Reading a minibinder's interface with a bacterial luciferase domain-containing protein

The target, a bacterial luciferase domain-containing protein: MTTRVDIPERSGERPSTGRPVHSQLDQNAPVEFHRELWRRMRALEGVTPGRSHVSLPQSLALHLGTEYASGPDSAYFAGTEFAHLHSANDGSLHVMLPPADAAEAIAKGWAEPHPMVAPGFLPPTAVMLYGPRDDDELAVVWRLIERSYAFARGELA

The starting binder, a helical protein of 78 residues: MEFSEEDIEILREIIEEIAEYVEEGDAEKIRRLIERLRKRFGNLDKLRELIIENKLNDDFVYFLIYQAEKMRRRRRRR

Backbone model:
Amino acid sequence: MTTRVDIPERSGERPSTGRPVHSQLDQNAPVEFHRELWRRMRALEGVTPGRSHVSLPQSLALHLGTEYASGPDSAYFAGTEFAHLHSANDGSLHVMLPPADAAEAIAKGWAEPHPMVAPGFLPPTAVMLYGPRDDDELAVVWRLIERSYAFARGELA
Amino acid sequence: MEFSEEDIEILREIIEEIAEYVEEGDAEKIRRLIERLRKRFGNLDKLRELIIENKLNDDFVYFLIYQAEKMRRRRRRR
Repeated sequence: MTTRVDIPERSGERPSTGRPVHSQLDQNAPVEFHRELWRRMRALEGVTPGRSHVSLPQSLALHLGTEYASGPDSAYFAGTEFAHLHSANDGSLHVMLPPADAAEAIAKGWAEPHPMVAPGFLPPTAVMLYGPRDDDELAVVWRLIERSYAFARGELA
Repeated sequence: MEFSEEDIEILREIIEEIAEYVEEGDAEKIRRLIERLRKRFGNLDKLRELIIENKLNDDFVYFLIYQAEKMRRRRRRR
């Protein structure tokens, strides 16, 4: 068991992100990678795809069945929602990651803190993951999503 | 049953303030907005429909609705 995800540094400049809608404004995932992420996300065992409790109606959220949701409270945005994928024109995600993974993803340029972390309404486990631009990046982003899923299942604590 | 024009205007004011207070990191002001939302808009399911109908979709307003609902349940359990 690793105490922190092992990922490469993201190449290039950090993407621009917007407010008040927390959205990725440039370097957006091509639609084929957005589609592949959603295909993989909705196939995770024990997951119910649905509307987000905390994001725009078009966001594609993952809720974990209560029998699978053995993670700490800091693994969920709301209820058992541990991740959601923004619309295709954005391509980024919000996910809950173990603290060490969140810190690593941010340090390596894959993520930034969720805006509600600073005022204390979400734990430091809440991050935006930037959308993948190619197959190599898809592999990294997917690995981070898998870490979030394992976190929500109580398998990484 | 349905929310008034005054309710919609109050909601617009809350949405305009959200971005400012989130950027500032001002938790107390955000809590005040959550409390205003809770007191004014008790029926949060209908509130979500109102937001969509009036094109007031904002990433943080859905978060505030969830927080307002969560705070209401806590007070009843005390």

The site is made of target loops, including Arg19 to His22, His53 to Pro57, Ala78, and the largely nonpolar stretch from Pro115 to Leu122. The binder faces it with parts of four helices and the loop before helix 4.

All structures and binding changes here are computed, not measured. Each variant is built on the running best, initially the starting binder, and its edits are dropped unless it takes over that role.

Is Ala27Phe a predicted upgrade? The binder's Ala27, in helix 2, rests against target Pro119.

Result: No, a large predicted downgrade. The variant has no reliable bound arrangement. A phenyl ring probably needs more room than this loop leaves.

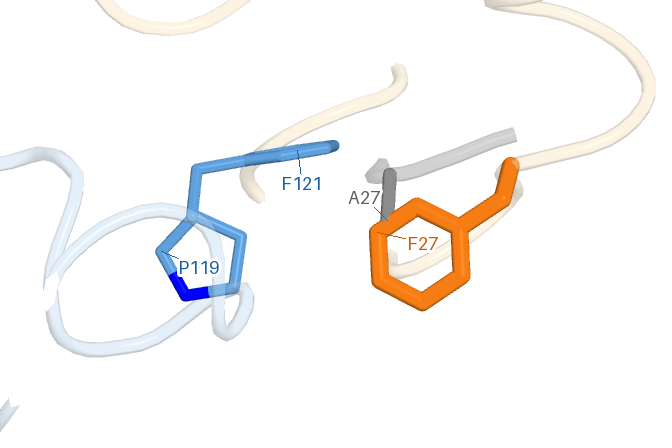
Ala27Phe near target Pro119 and Phe121, with the old side chain gray, the new one orange and target residues blue. These views use one predicted model apiece and draw its polar contacts as dashes; the text goes by what most predictions agree on, which may be fewer bonds.

If you tried Lys70Gln, what would you anticipate for binding? The binder's Lys70, in helix 4, has no lasting contact with the target.

Result: A predicted improvement, and this becomes the running best. Gln70 makes no lasting contact either, though binder Asp59 gains a hydrogen bond to the backbone of target His22. Removing the positive charge may help indirectly, but the contacts do not show how.

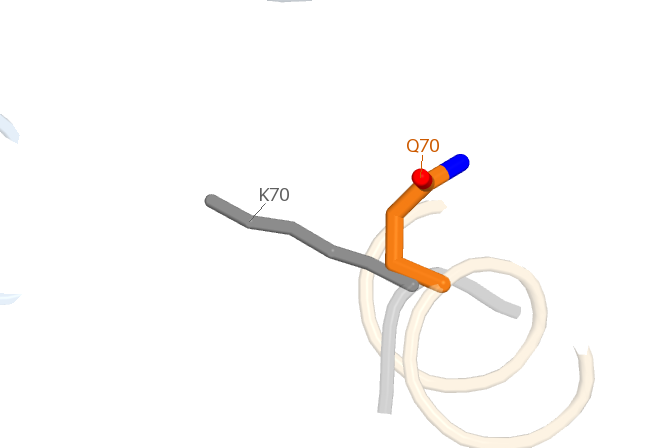
Lys70Gln, with no target residue close enough to draw.

Should Ile30Trp bind more tightly or more loosely than the running best? The binder's Ile30, in helix 2, lies against target Pro119 and Phe121.

Result: Far more loosely, by prediction, with no dependable placement on the target. The bulky indole probably cannot fit where isoleucine sits.

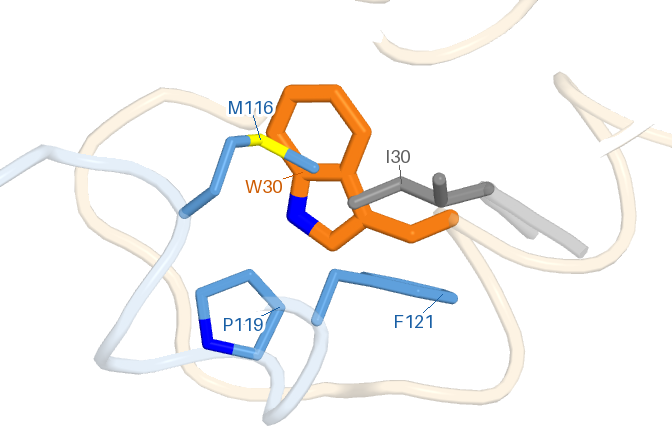
Ile30Trp near target Met116, Pro119 and Phe121.

Is Ile30Leu a predicted upgrade? It swaps the same isoleucine, beside target Pro119 and Phe121, for its isomer.

Result: No, a predicted downgrade. Leucine reaches both partners, so lost contacts are not the explanation. Together with the tryptophan result, this suggests that the spot selects for shape as well as nonpolar character.

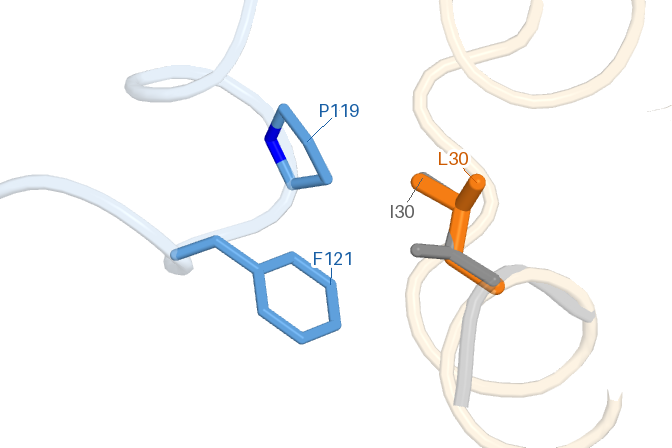
Ile30Leu near target Pro119 and Phe121.

What would you anticipate from Gly25Trp? The binder's Gly25, in the loop before helix 2, only grazes target Pro119.

Result: A steep predicted decline, with no convincing bound structure. Tryptophan may crowd the target, or the binder's turn may need backbone angles that glycine adopts most easily.

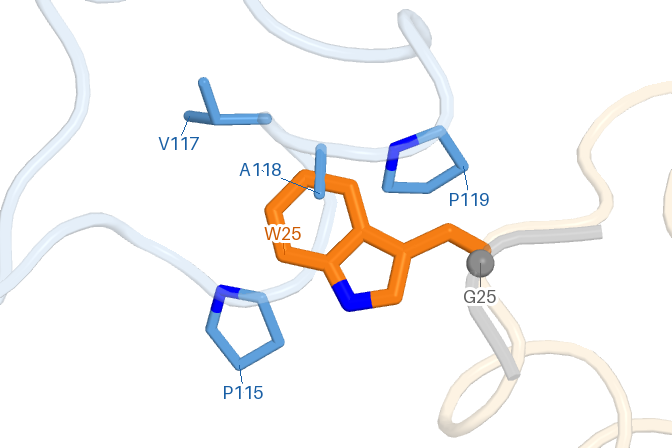
Gly25Trp, laid onto the earlier design's pose, near target Pro115, Val117, Ala118 and Pro119.

Would Ala27Gly tighten or loosen binding? It removes the binder methyl group that touches target Pro119.

Result: Binding is predicted to tighten, and Gly27 joins Gln70 in the running best. Glycine just brushes target Pro119 and Phe121. Binder Asp59 now packs against target Ser55 and Leu56 instead of hydrogen bonding to them, and binder Tyr66 loses its bond to the backbone of target Gly79. As with Ala27Phe, the likely lesson is that space is scarce here.

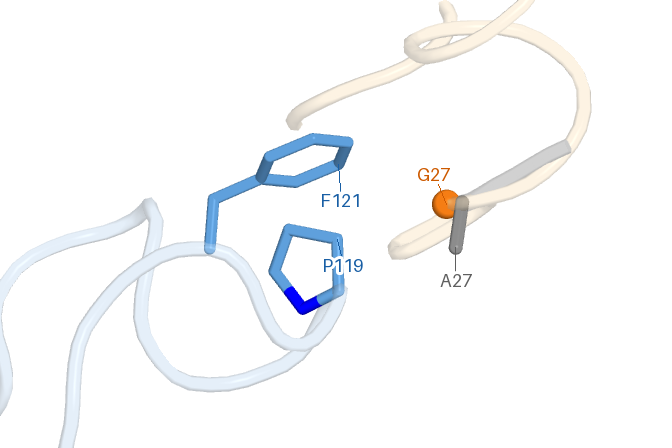
Ala27Gly near target Pro119 and Phe121.

Does Phe60Tyr count as a predicted upgrade? The binder's Phe60, in helix 4, nestles among target Arg19, Pro20, His22, Pro115 and Met116.

Result: No, a predicted downgrade. Tyrosine keeps the prolines and methionine but loses Arg19 and His22, while binder Asp59 slips off target Ser55. The added hydroxyl may shift a ring that already fits closely.

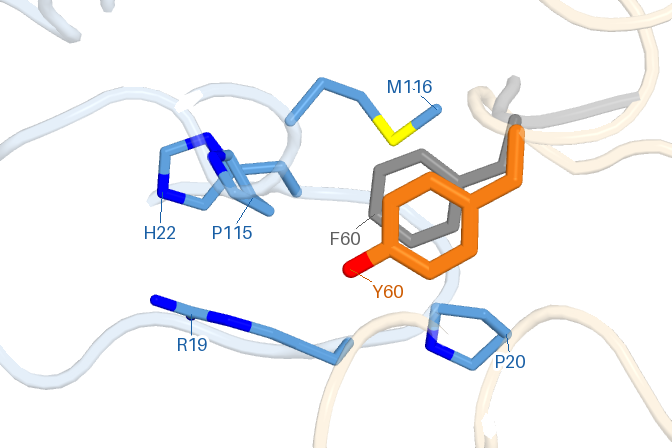
Phe60Tyr among target Arg19, Pro20, His22, Pro115 and Met116.

What would you expect from Gly25Ala with Asp59Glu? The binder's Gly25 skims target Ala118 and Pro119. Its Asp59, in the loop before helix 4, touches target Val21, Ser55 and Leu56 and hydrogen bonds to the His22 backbone.

Result: A predicted decline. Ala25 packs against Ala118 and Pro119, and binder Tyr66 gains target His53. Glu59 keeps the His22 bond and adds one to target His94, but gives up its packing. This variant alone cannot apportion the blame.

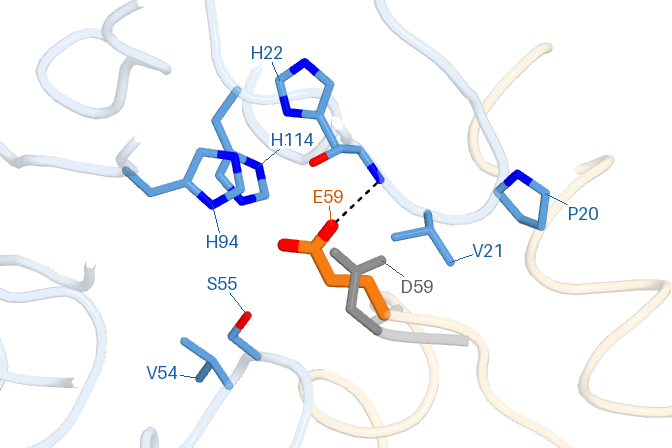
Asp59Glu, one of the two edits, near target Val21, His22, Ser55 and His94.

Should Asp59Glu alone bind more tightly or more loosely? It lengthens the binder's acidic side chain beside target Val21, His22, Ser55 and Leu56 by one carbon.

Result: More loosely, as modelled. Glutamate again bonds to target His22 and His94 while losing the other three partners. The shorter aspartate's close fit seems worth more than an extra hydrogen bond. This edit could account for the previous decline, leaving Ala25's effect unsettled.

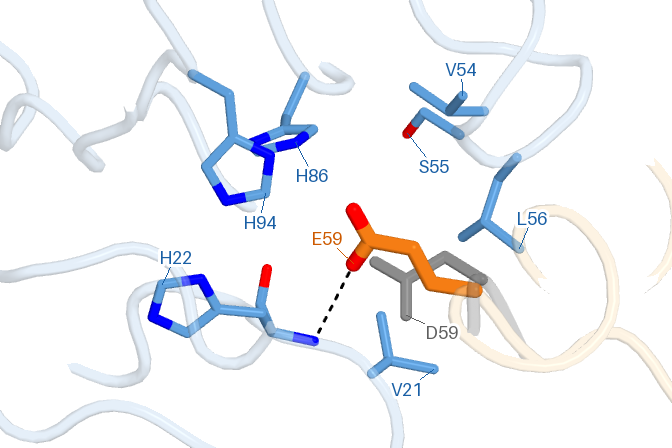
Asp59Glu near target Val21, His22, Ser55, Leu56 and His94.

Is Ile52Trp with Asp59Glu a predicted upgrade? The binder's Ile52, in helix 3, leans on target Pro57, while Asp59 sits among target Val21, His22, Ser55 and Leu56.

Result: No, a large predicted downgrade. Trp52 touches target Pro57 and Gln58, Glu59 behaves as before, and binder Tyr62 loses target Val54. The drop exceeds that of Asp59Glu alone, so tryptophan appears to add a cost here, perhaps by displacing nearby packing.

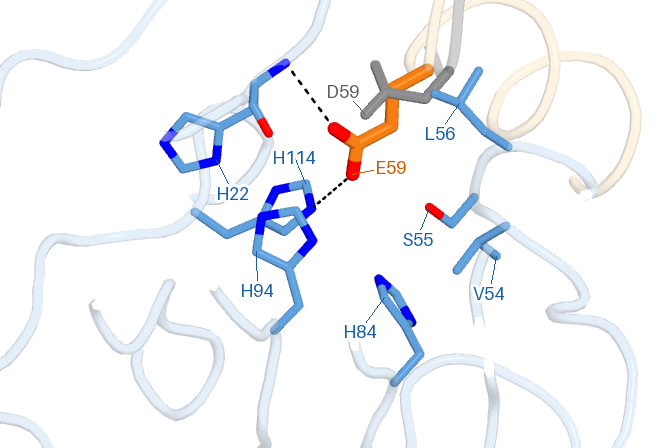
Asp59Glu, one of the two edits, near target His22, Ser55, Leu56 and His94.

If you paired Ile52Trp with Phe60Tyr, what would you anticipate? The binder's Ile52 meets target Pro57, and its Phe60 meets target Arg19, Pro20, His22, Pro115 and Met116.

Result: A predicted decline. Trp52 again adds Gln58, and Tyr60 again loses Arg19 and His22. Binder Ala19 parts from target Pro20, and binder Asp59 from target Ser55 and Leu56. Phe60Tyr also declines alone, so tryptophan's share is unclear, but its wider reach brings no rescue.

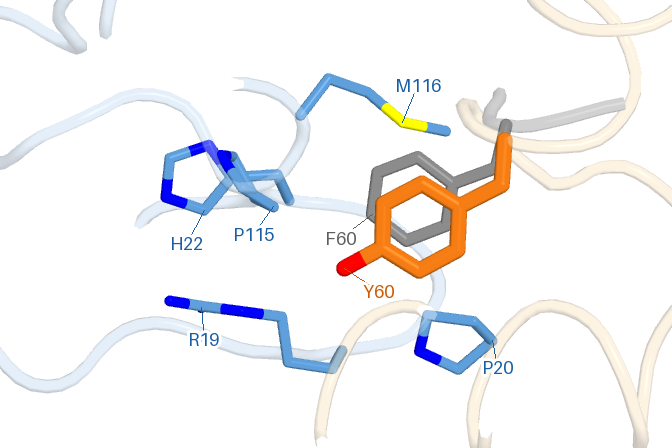
Phe60Tyr, one of the two edits, among target Arg19, Pro20, His22, Pro115 and Met116.

Would Asp26Tyr with Tyr66Trp tighten or loosen binding? The binder's loop residue Asp26 scarcely reaches target Pro119, and its Tyr66, in helix 4, lies on target Val54 and Ala78.

Result: Binding is predicted to loosen greatly. Tyr26 still only grazes Pro119, and Trp66 trades Val54 for target His53. Binder Leu64 gains target Phe121, but binder Asp59 loses Ser55 and Leu56, and binder Tyr62 loses Pro57. The larger ring at 66 may disturb helix 4's seating, though neither edit is tested alone.

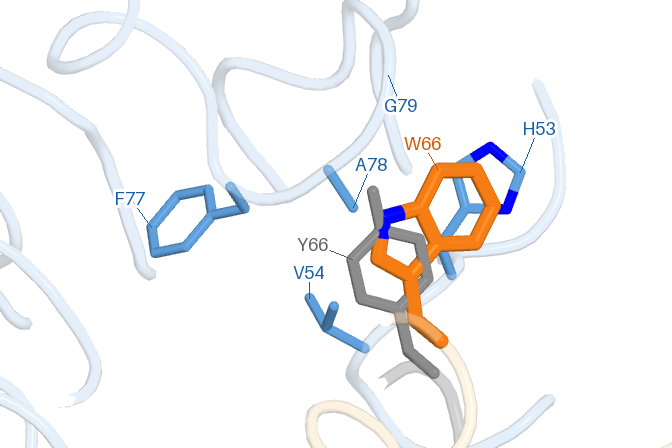
Tyr66Trp, one of the two edits, near target His53, Val54 and Ala78.

Is Ala19Leu a predicted upgrade? The binder's Ala19, in helix 1, sits against target Pro20.

Result: No, a large predicted downgrade. Leucine keeps Pro20, but binder Val22 loses target Pro115. Binder Asp59 loses target Val21 and Leu56 while gaining a hydrogen bond to Ser55. The longer side chain plausibly wedges the surfaces apart.

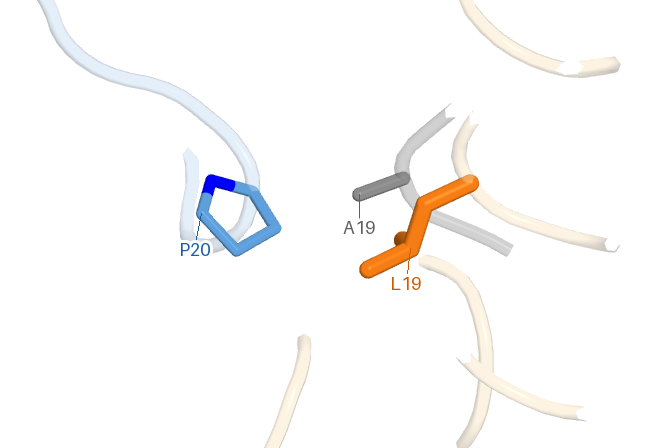
Ala19Leu beside target Pro20.

What would you anticipate from Phe60Leu? It replaces the binder ring that touches target Arg19, Pro20, His22, Pro115 and Met116.

Result: A sharp predicted decline. Leucine retains only Pro20 and Met116. It is still nonpolar, but apparently lacks the breadth to bridge the two target loops as phenylalanine does.

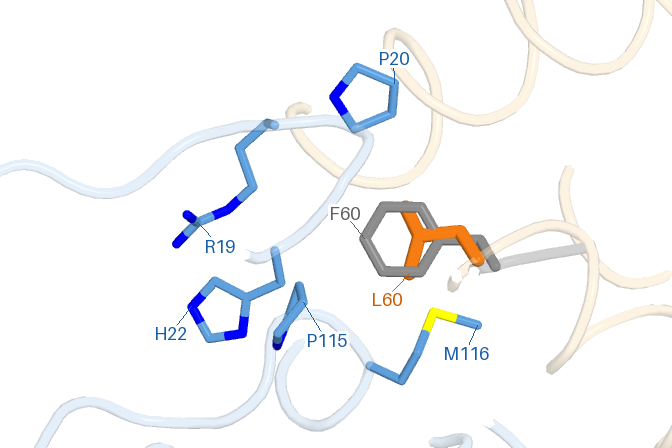
Phe60Leu among target Arg19, Pro20, His22, Pro115 and Met116.

Should Phe63Val bind more tightly or more loosely? The binder's Phe63, in helix 4, contacts target Val54, Met116, Phe121 and Leu122.

Result: Much more loosely, by prediction. Valine loses Phe121. Binder Leu64 picks up target Met116 and Phe121, and binder Tyr66 picks up His53, but binder Ile52 and Asp59 lose their packing along target Ser55 to Pro57. Valine probably underfills this nonpolar hollow, and it is also a poorer helix former.

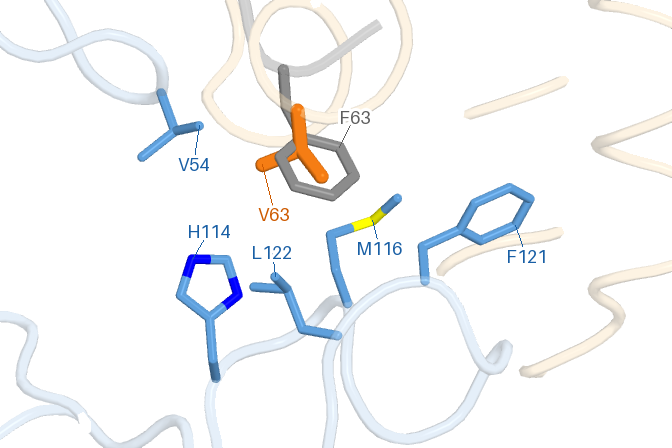
Phe63Val among target Val54, Met116, Phe121 and Leu122.

Is Ile52Leu with Tyr62Glu a predicted upgrade? The binder's Ile52 touches target Pro57, and its Tyr62, in helix 4, stretches along target Val54, Ser55, Leu56 and Pro57.

Result: No, a large predicted downgrade. Leu52 has no lasting target contact, and Glu62 keeps only Ser55. Binder Ala19 and Asp59 also lose packing. A charged side chain seems a poor substitute for a ring on this mostly nonpolar strip, although the two edits are confounded here.

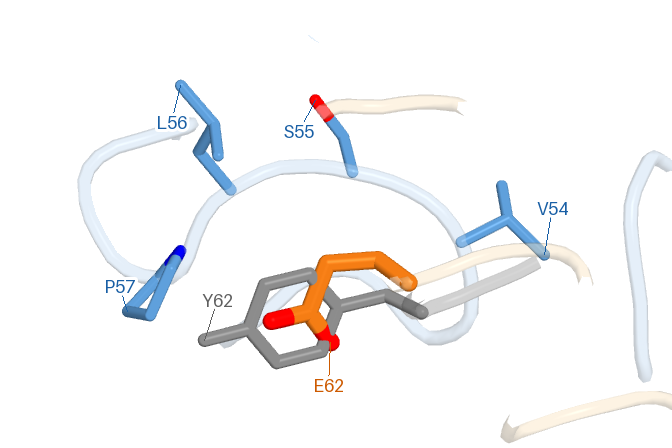
Tyr62Glu, one of the two edits, beside target Val54, Ser55, Leu56 and Pro57.

What would you expect from Ile52Leu alone? It moves the branch point of the binder side chain resting on target Pro57.

Result: A predicted decline. Leucine loses Pro57, binder Tyr62 loses target Val54, and binder Asp59 trades its packing on Ser55 and Leu56 for a hydrogen bond to Ser55. Isoleucine's shape seems to suit this edge. The drop is milder than the pair's, suggesting that Tyr62Glu carries its own cost.

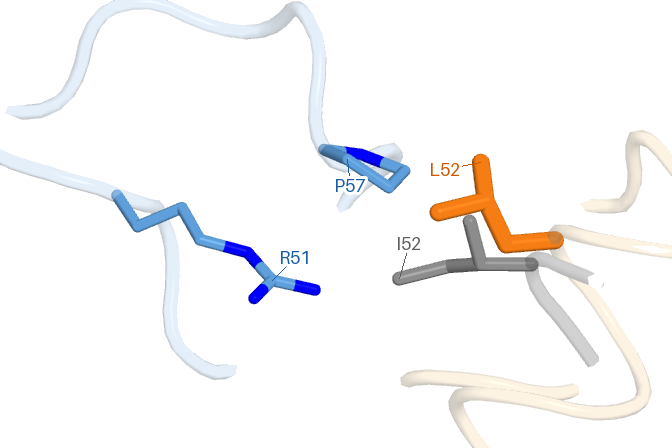
Ile52Leu near target Arg51 and Pro57.

Would Leu50Met with Met71Glu tighten or loosen binding? Neither the binder's Leu50, in helix 3, nor its Met71, in helix 4, touches the target consistently.

Result: Binding is predicted to tighten, and both edits enter the running best. Neither new residue makes steady contact. Binder Leu64 gains target Met116 and Phe121, and binder Tyr66 hydrogen bonds to target His53. Meanwhile, binder Ile34, Asp59 and Tyr62 lose target Phe121, Ser55 and Pro57, respectively. The helices may settle differently, but neither edit can be credited separately.

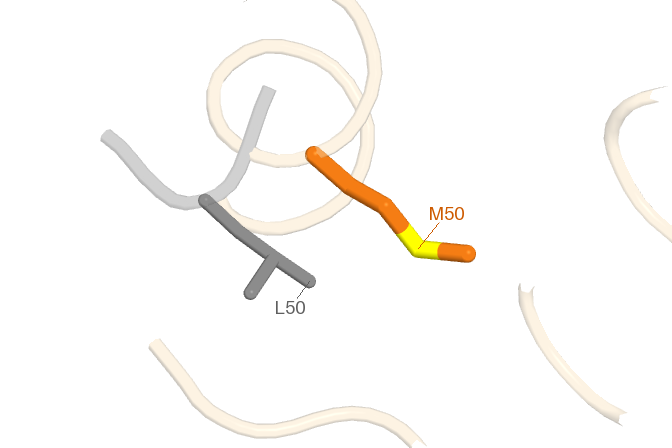
Leu50Met, one of the two edits, with no target residue close enough to draw.

Is Asn57Ala with Phe60Leu a predicted upgrade? The binder's loop residue Asn57 brushes target Pro20 and Val21, and its Phe60 now contacts target Arg19, Pro20, Pro115 and Met116.

Result: No, a predicted downgrade. Ala57 lightly touches target Pro20, Val21 and Leu56, while Leu60 keeps only Pro115 and Met116. Leucine again seems too small to span the site. The drop is milder than for Phe60Leu earlier, but the running best has changed, so Ala57 cannot be credited.

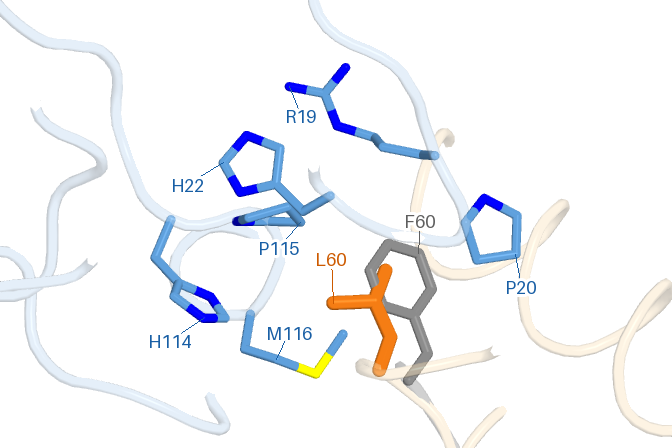
Phe60Leu, one of the two edits, near target Arg19, Pro20, Pro115 and Met116.

The overall best carries Ala27Gly, Leu50Met, Lys70Gln and Met71Glu. It has a confidently modelled interface and is predicted to bind far better than the start.

Its sequence: MEFSEEDIEILREIIEEIAEYVEEGDGEKIRRLIERLRKRFGNLDKLREMIIENKLNDDFVYFLIYQAEQERRRRRRR

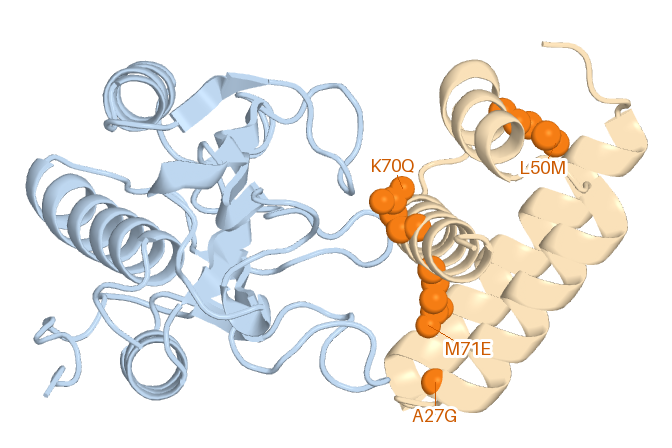
The final complex, with the target pale blue, the binder pale orange and side chains that differ from the start as orange spheres.

The predictions favor an aromatic face on binder helix 4: Phe60 bridging target Pro20 and Met116, Phe63 against target Val54, Met116 and Leu122, and, on evidence from paired edits, Tyr62 along target Val54 to Leu56 and Tyr66 by target His53 and Ala78. Around it, they favor the short, acidic Asp59 at the target's His22 backbone, and isoleucine at binder positions 30 and 52, against target Phe121 and Pro57. Binder Val22, Arg31 and Leu64 add packing, and binder Arg48 and Gln67 hydrogen bond to the backbones of target His53 and Phe121, though none of these is varied.

Small residues are favored at binder positions 19, 25 and 27, close to target Pro20 and Pro119. The predictions argue against adding bulk there or at 30, shrinking the central phenylalanines, or assuming that a near-identical side chain will fit as well. They also reward some edits away from direct contact, so those positions deserve testing too.